The surface we are looking at is a loop flanked by helices and strands, with exposed hydrophobic side chains and a few acidic ones around them. It belongs to a DUF2007 domain-containing protein from Methanomicrobiaceae, and the binder covering it is an antibody Fv.

Target: MVIRVHEQKDLIEKVKLVFSNYTDLDIVMGELASLGFLRTGGNPDILALENTELELYIHINIDNNEKILNYEVLTFDDIKKSLE

Starting design: VH: EVKLHQSGAELVNPGASVKISCKAPGYLFLISTTEWVKQRPGHGLEWIGEISPLFRTINYNEKFKDKATFTADTSSNTAYMQLSSLTSDDSAVYYCAKHSNVYWGQGTTVTVSS VL: DIELTQSPSSMYASLGERVTITCKASQDIRHNVNWFQQKPGKSPKTLIYHSNVLFDGVPSRFSGSGSGQDYSLIISSLEFEDMGIYYCLQVRSSPWTFGGGTKLELK

Computed backbone of the complex, before any changes:
Amino acid sequence: MVIRVHEQKDLIEKVKLVFSNYTDLDIVMGELASLGFLRTGGNPDILALENTELELYIHINIDNNEKILNYEVLTFDDIKKSLE
Amino acid sequence: EVKLHQSGAELVNPGASVKISCKAPGYLFLISTTEWVKQRPGHGLEWIGEISPLFRTINYNEKFKDKATFTADTSSNTAYMQLSSLTSDDSAVYYCAKHSNVYWGQGTTVTVSS
Amino acid sequence: DIELTQSPSSMYASLGERVTITCKASQDIRHNVNWFQQKPGKSPKTLIYHSNVLFDGVPSRFSGSGSGQDYSLIISSLEFEDMGIYYCLQVRSSPWTFGGGTKLELK
């Protein structure tokens, strides 16, 4: 990640602000979409998004009422290292 | 840019099986879910289901649960869909896709002979 | 399953016209709609995701709007290369479902 390290850090901070400013899942998903995050698939049990250009992954944990419990932001490098 | 590469066109006999491949870039394959879509004239587009290697999950559209089988090979970064007990209704173009059908493969035409 | 009804099923329009294609869902899909274009013999090309976010590389004449059950794709000034079939897709609830398509033909 040579060329994009500062852009990636900036995007991580924007993601943190989204979760800090909003608690409604629909609003959070809209804000993340505007930041270039796309949901990874249609499995209703997995709420995860990625920004492929800046190599970021977000996993959102929700309860049965779609209330956000917590979230995790990982780089693709973080995920790759965890699988080694 | 989308770099999903699917296997070539298939001409097959009724009752046989066919296996379609979809290759994606390295760790993108592992992280993201591969989805499968069927397109026929007169029947539009139908979501068949998805496989997520990271979560080790498969989710089939109930309509296709007895027709399609998904597998993945992380060593080759390739997802597969097998279609079984082929009939003329299975003749279609099949696409793989990623990121909630935002990125699409080039399509694989399956023709079931009569 | 969530049904998507697209309107119109086909239409003719002239270069430079504003084109609006609609997609009505059988239930609230909370902006979870994508729009894509497909040209004859080609794979789909995504235009809009999450109801109104323009996909990278898509011309700014394309936009999306709507909420609840009612969504629209808008082409502000039709270009020659915009001919093709347009589809909406809901990604709110599995199984994901597609609209029936809108064939856009140039006059």

Every structure and outcome here comes from computation, and none from an experiment. Numbering runs sequentially along each chain; binder residues carry VH or VL, and all others belong to the target.

At the start, VH covers the hydrophobic patch of Y57, F76, I79 and L83, while VL lies against the helix bearing M29 and A33. Both chains meet the central loop, around L38 to G42.

## Mutant 1: VL S94K

VL S94 only grazes G42. With lysine here, the mutant ranks worse. The lysine brushes G41 and G42, while VH E50 loses its hydrogen bonds to the G42 and N43 backbone. The new charge may disturb that neighbour while offering little in return.

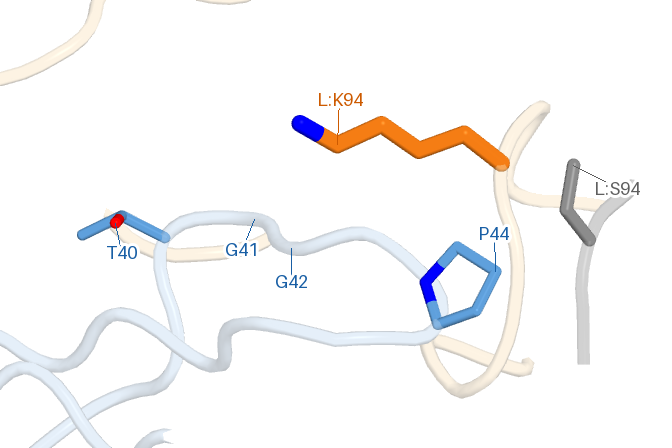
VL S94K beside T40, G41, G42 and P44, with the old side chain gray, the new one orange and target residues blue. Dashes in these pictures mark polar contacts in a single prediction; only those that persist from model to model count as bonds in the text.

## Mutant 2: VH Y27L + VL Y49H

VH Y27 rests on F76; VL Y49 touches A33 and L38 and hydrogen-bonds to the A33 backbone. Predicted binding is essentially unchanged. Both replacements preserve the packing, so the lost hydrogen bond seems dispensable. We keep the starting design.

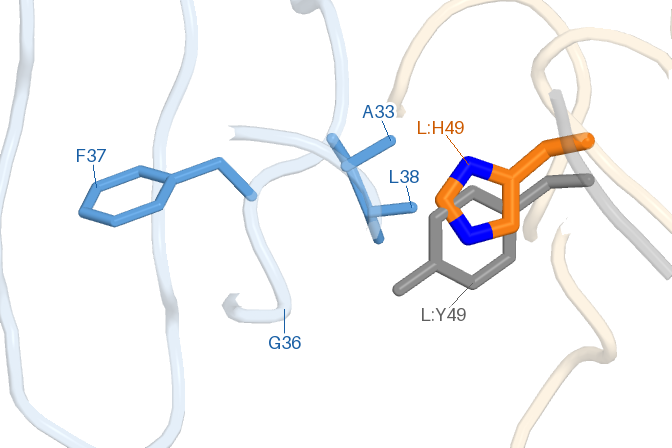
VL Y49H beside A33 and L38.

## Mutant 3: VH T33R + VL W96L

VH T33 pairs backbone to backbone with T40 and touches G41, while VL W96 lies on G42. The pair is predicted to be very harmful. No reliable pose emerges to inspect. Arginine may crowd the loop, but we cannot separate that from losing tryptophan.

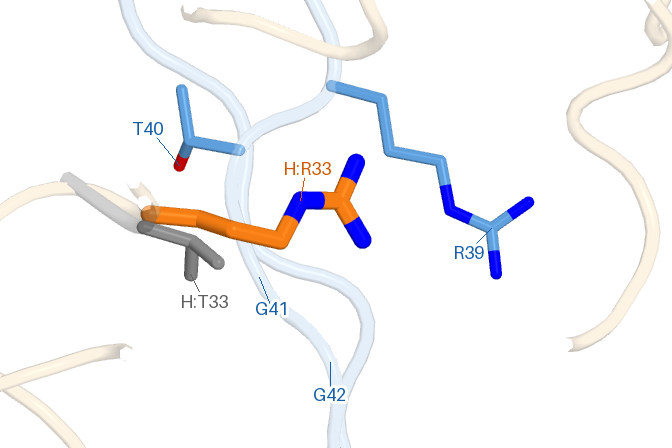
VH T33R beside the loop from R39 to G42.

## Mutant 4: VH Y103K + VL Y49W

Both tyrosines touch L38, and VL Y49 also holds A33. Predicted binding is reduced. The lysine makes no lasting contact, the tryptophan keeps only L38, and VH E50 releases the loop. Thinner packing around L38 and A33 is a plausible cause.

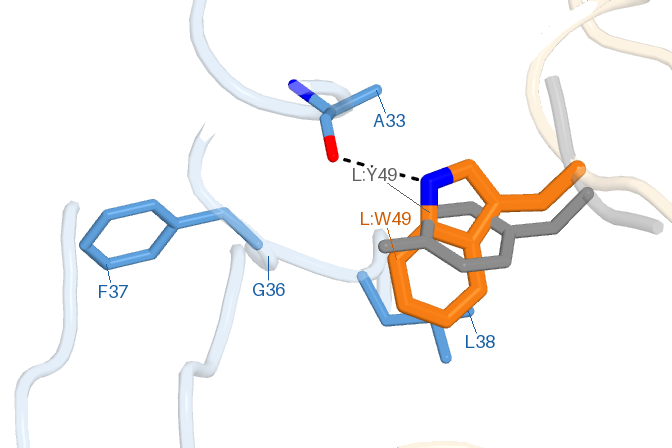
VL Y49W beside A33 and L38.

## Mutant 5: VH L30M + VL H50I

VH L30 meets L83, and VL H50 spans M29, G30 and A33. This mutant is inferior by the score. Methionine retains L83, but isoleucine reaches only A33, and VH V102 loses L38. A flat ring may cover this helix better, though neither replacement is tested alone.

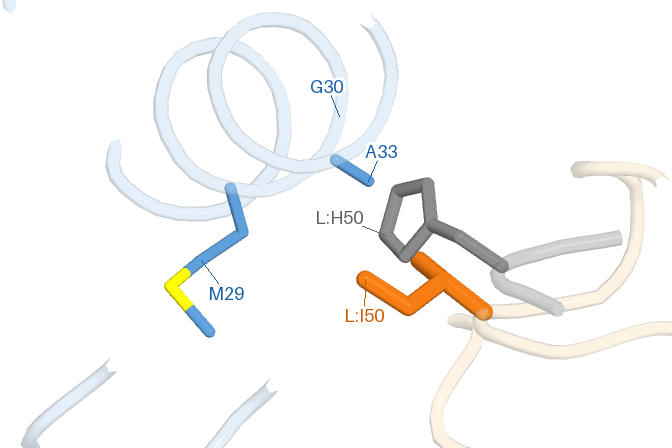
VL H50I beside M29, G30 and A33.

## Mutant 6: VH L54F + VL Y49N

VH L54 sits against Y57, and VL Y49 against A33 and L38. The mutant ranks worse. Phenylalanine trades Y57 for H59, I79 and L83, while asparagine keeps just L38. New contacts, here and elsewhere, apparently fail to repay those lost.

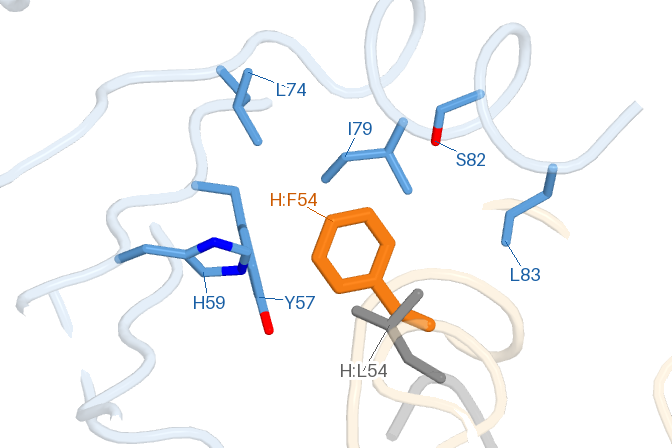
VH L54F among Y57, H59, I79 and L83.

## Mutant 7: VH Y103S + VL Y49L

We return to the two tyrosines on L38, one of which also meets A33. These replacements are predicted to be harmful. Serine disengages, leucine touches only L38, and the pose shifts. As in mutant 4, lost ring packing may be responsible.

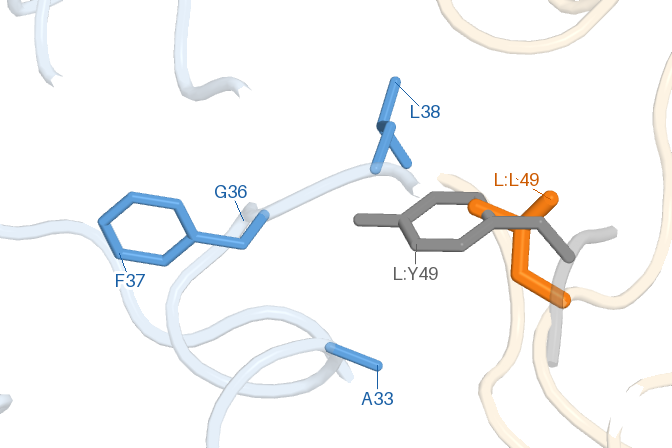
VL Y49L beside A33 and L38.

## Mutant 8: VH I31L + VH S100V

VH I31 nestles among Y57, F76 and I79, and VH S100 hydrogen-bonds to the R39 backbone. Predicted binding is improved, making this the best design so far.

Leucine keeps those hydrophobic partners and adds a backbone hydrogen bond to T40; valine leans on R39. At G42 and N43, VH F55 takes over from VH E50, and VH T57 bonds to the G42 backbone. Closer nonpolar fit probably helps, but either replacement could be responsible.

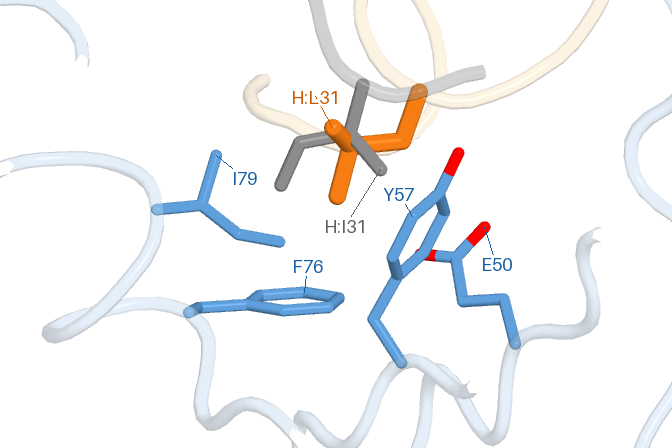
VH I31L among E50, Y57, F76 and I79.

## Mutant 9: VL Y49H

On this new background, we replace only the tyrosine that touches A33 and L38. The replacement is predicted to be harmless, but is not kept. Histidine holds both partners without the A33 hydrogen bond, suggesting that ring packing matters more than the hydroxyl.

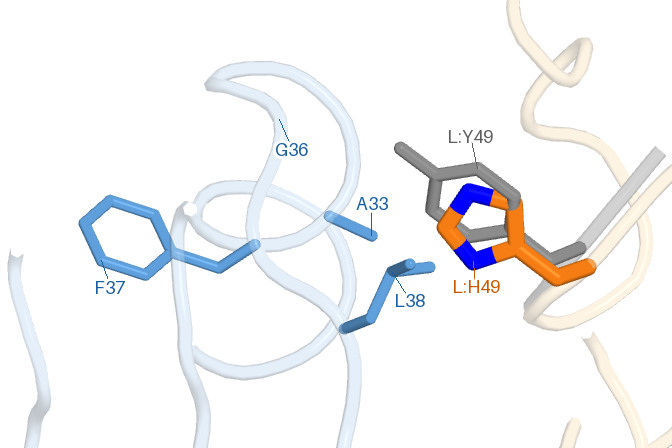
VL Y49H beside A33, G36, F37 and L38.

## Mutant 10: VH L30S + VH Y103L

VH L30 now just skims L83, while VH Y103 still covers L38. Predicted binding is sharply reduced. Neither new residue holds the target, and despite gains elsewhere, VH L31 loses T40, Y57 and F76. The damage seems to spread into the hydrophobic patch.

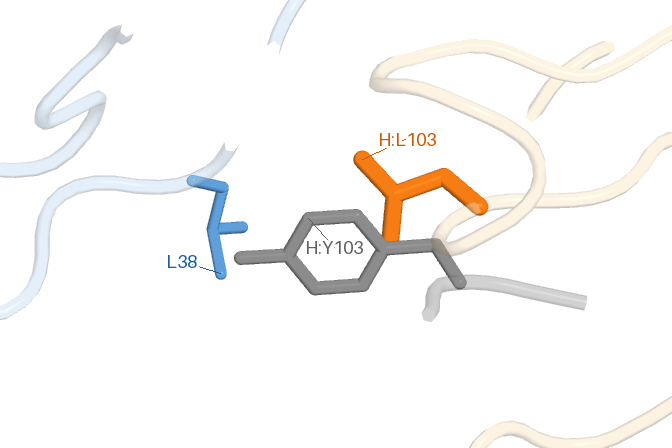
VH Y103L beside L38.

## Mutant 11: VL V33L + VL V91T

VL V33 has no stable target contact, whereas the backbone of VL V91 hydrogen-bonds to R39. The mutant is inferior by the score. Leucine stays out of contact, threonine only brushes R39, and VH F55 and VH T57 lose G42. A looser hold on the loop is the likely cost.

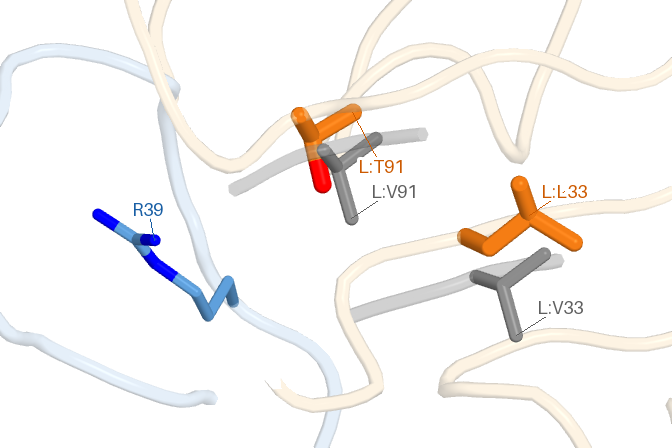
VL V33L + VL V91T with R39.

## Mutant 12: VL V91Q

Here the valine bonded to R39 is replaced alone. The mutant ranks far worse. Glutamine finds no steady partner, and VH T57 loses its bond to G42. The longer side chain may keep the backbone from approaching R39.

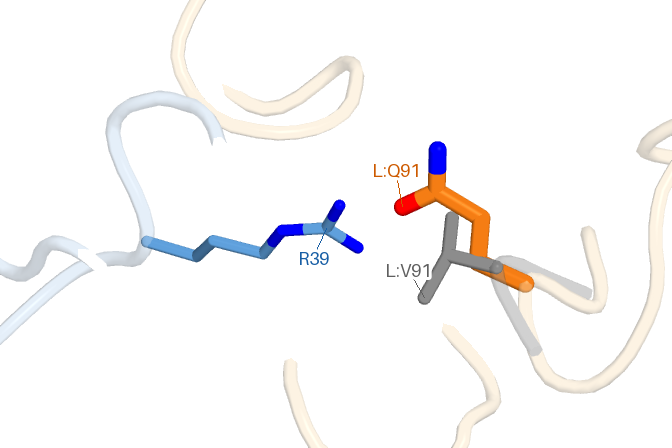
VL V91Q beside R39.

## Mutant 13: VH H99N

VH H99 touches L38, T40 and E50, hydrogen-bonding to the last. Asparagine is predicted to be helpful and joins the best design so far. It keeps L38 and the E50 bond and adds one to the R39 backbone, although VH T33 loses a bond to T40. The compact amide seems well suited to bridging these polar partners.

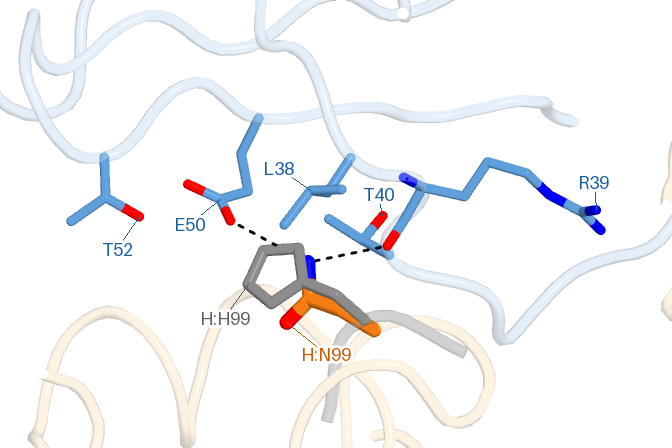
VH H99N among L38, R39, T40 and E50.

## Mutant 14: VH Y27L + VH S32G

VH Y27 contacts F76, and VH S32 contacts T40. The mutant ranks about the same and is set aside. Leucine reaches F76 and K80, glycine scarcely meets T40, and G42 changes partners. Gains and losses plausibly cancel.

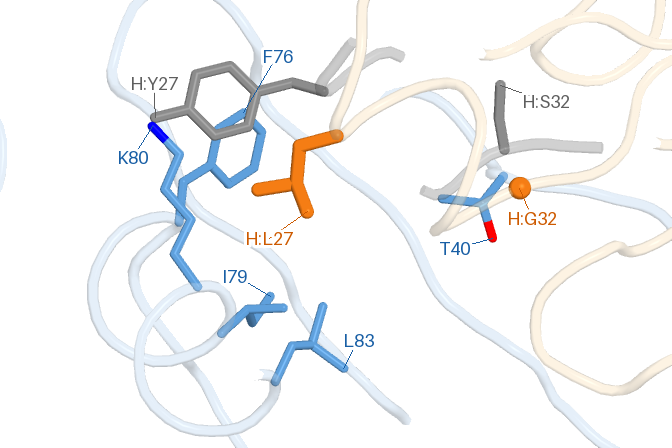
VH Y27L + VH S32G near T40, F76 and K80.

## Mutant 15: VL H31K + VL V91G

VL H31 has no regular target partner; VL V91 bonds to R39 through its backbone. This mutant is superior by the score, and both replacements carry forward. Glycine preserves the bond, and lysine remains out of contact. VL V53 gains S34, while VL H50 loses G30. Glycine may ease crowding near R39, but the contacts do not clearly explain the gain.

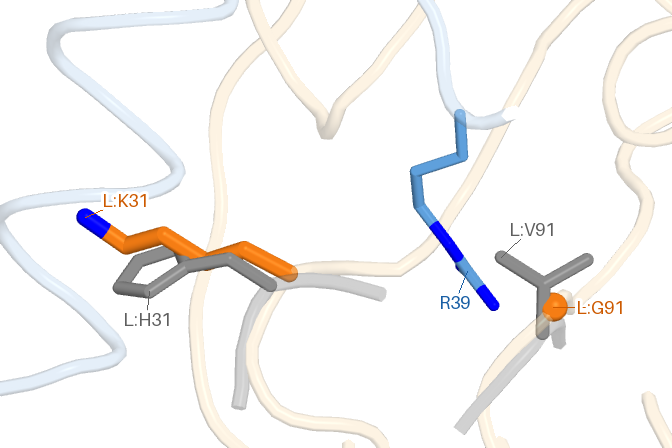
VL H31K + VL V91G with R39.

## Mutant 16: VH T57N + VL D56E

VH T57 hydrogen-bonds to the G42 backbone, and VL D56 makes no persistent contact. Predicted binding is about unchanged, and neither replacement stays. Asparagine grazes N43 and glutamate remains free. VH E50 picks up the G42 bond, perhaps compensating.

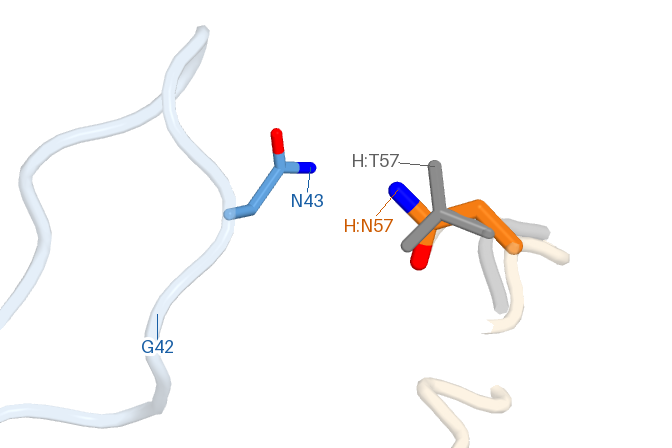
VH T57N beside G42 and N43.

## What this target wants

The best design overall is mutant 15, which ranks far better than the start and carries VH I31L + VH H99N + VH S100V + VL H31K + VL V91G.

Final design: VH: EVKLHQSGAELVNPGASVKISCKAPGYLFLLSTTEWVKQRPGHGLEWIGEISPLFRTINYNEKFKDKATFTADTSSNTAYMQLSSLTSDDSAVYYCAKNVNVYWGQGTTVTVSS VL: DIELTQSPSSMYASLGERVTITCKASQDIRKNVNWFQQKPGKSPKTLIYHSNVLFDGVPSRFSGSGSGQDYSLIISSLEFEDMGIYYCLQGRSSPWTFGGGTKLELK

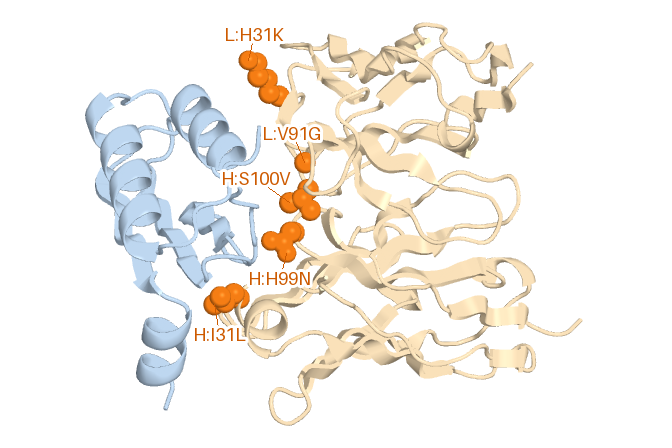
The final complex, with the target pale blue, the binder pale orange and side chains that differ from the start as orange spheres.

Along the central loop, the predictions favor compact residues. The clearest case is asparagine at VH 99, linking E50 to the R39 backbone. Valine at VH 100 and glycine at VL 91 also engage R39, though each arrives with another replacement, and VH T33 retains its backbone pairing with T40.

Around the loop, they favor nonpolar cover: leucines at VH 30, 31 and 54 on the hydrophobic patch, tyrosine at VH 103 on L38, and modest rings against the A33 helix, with tyrosine or histidine at VL 49 and histidine at VL 50. VL R30 and VL R92 supply salt bridges to the acidic edge, though neither is varied.

They argue against glutamine at VL 91 and lysine at VL 94. From paired replacements, and so less firmly, they also discourage bulk at VH 33 and stripping rings away from G42, L38 or A33.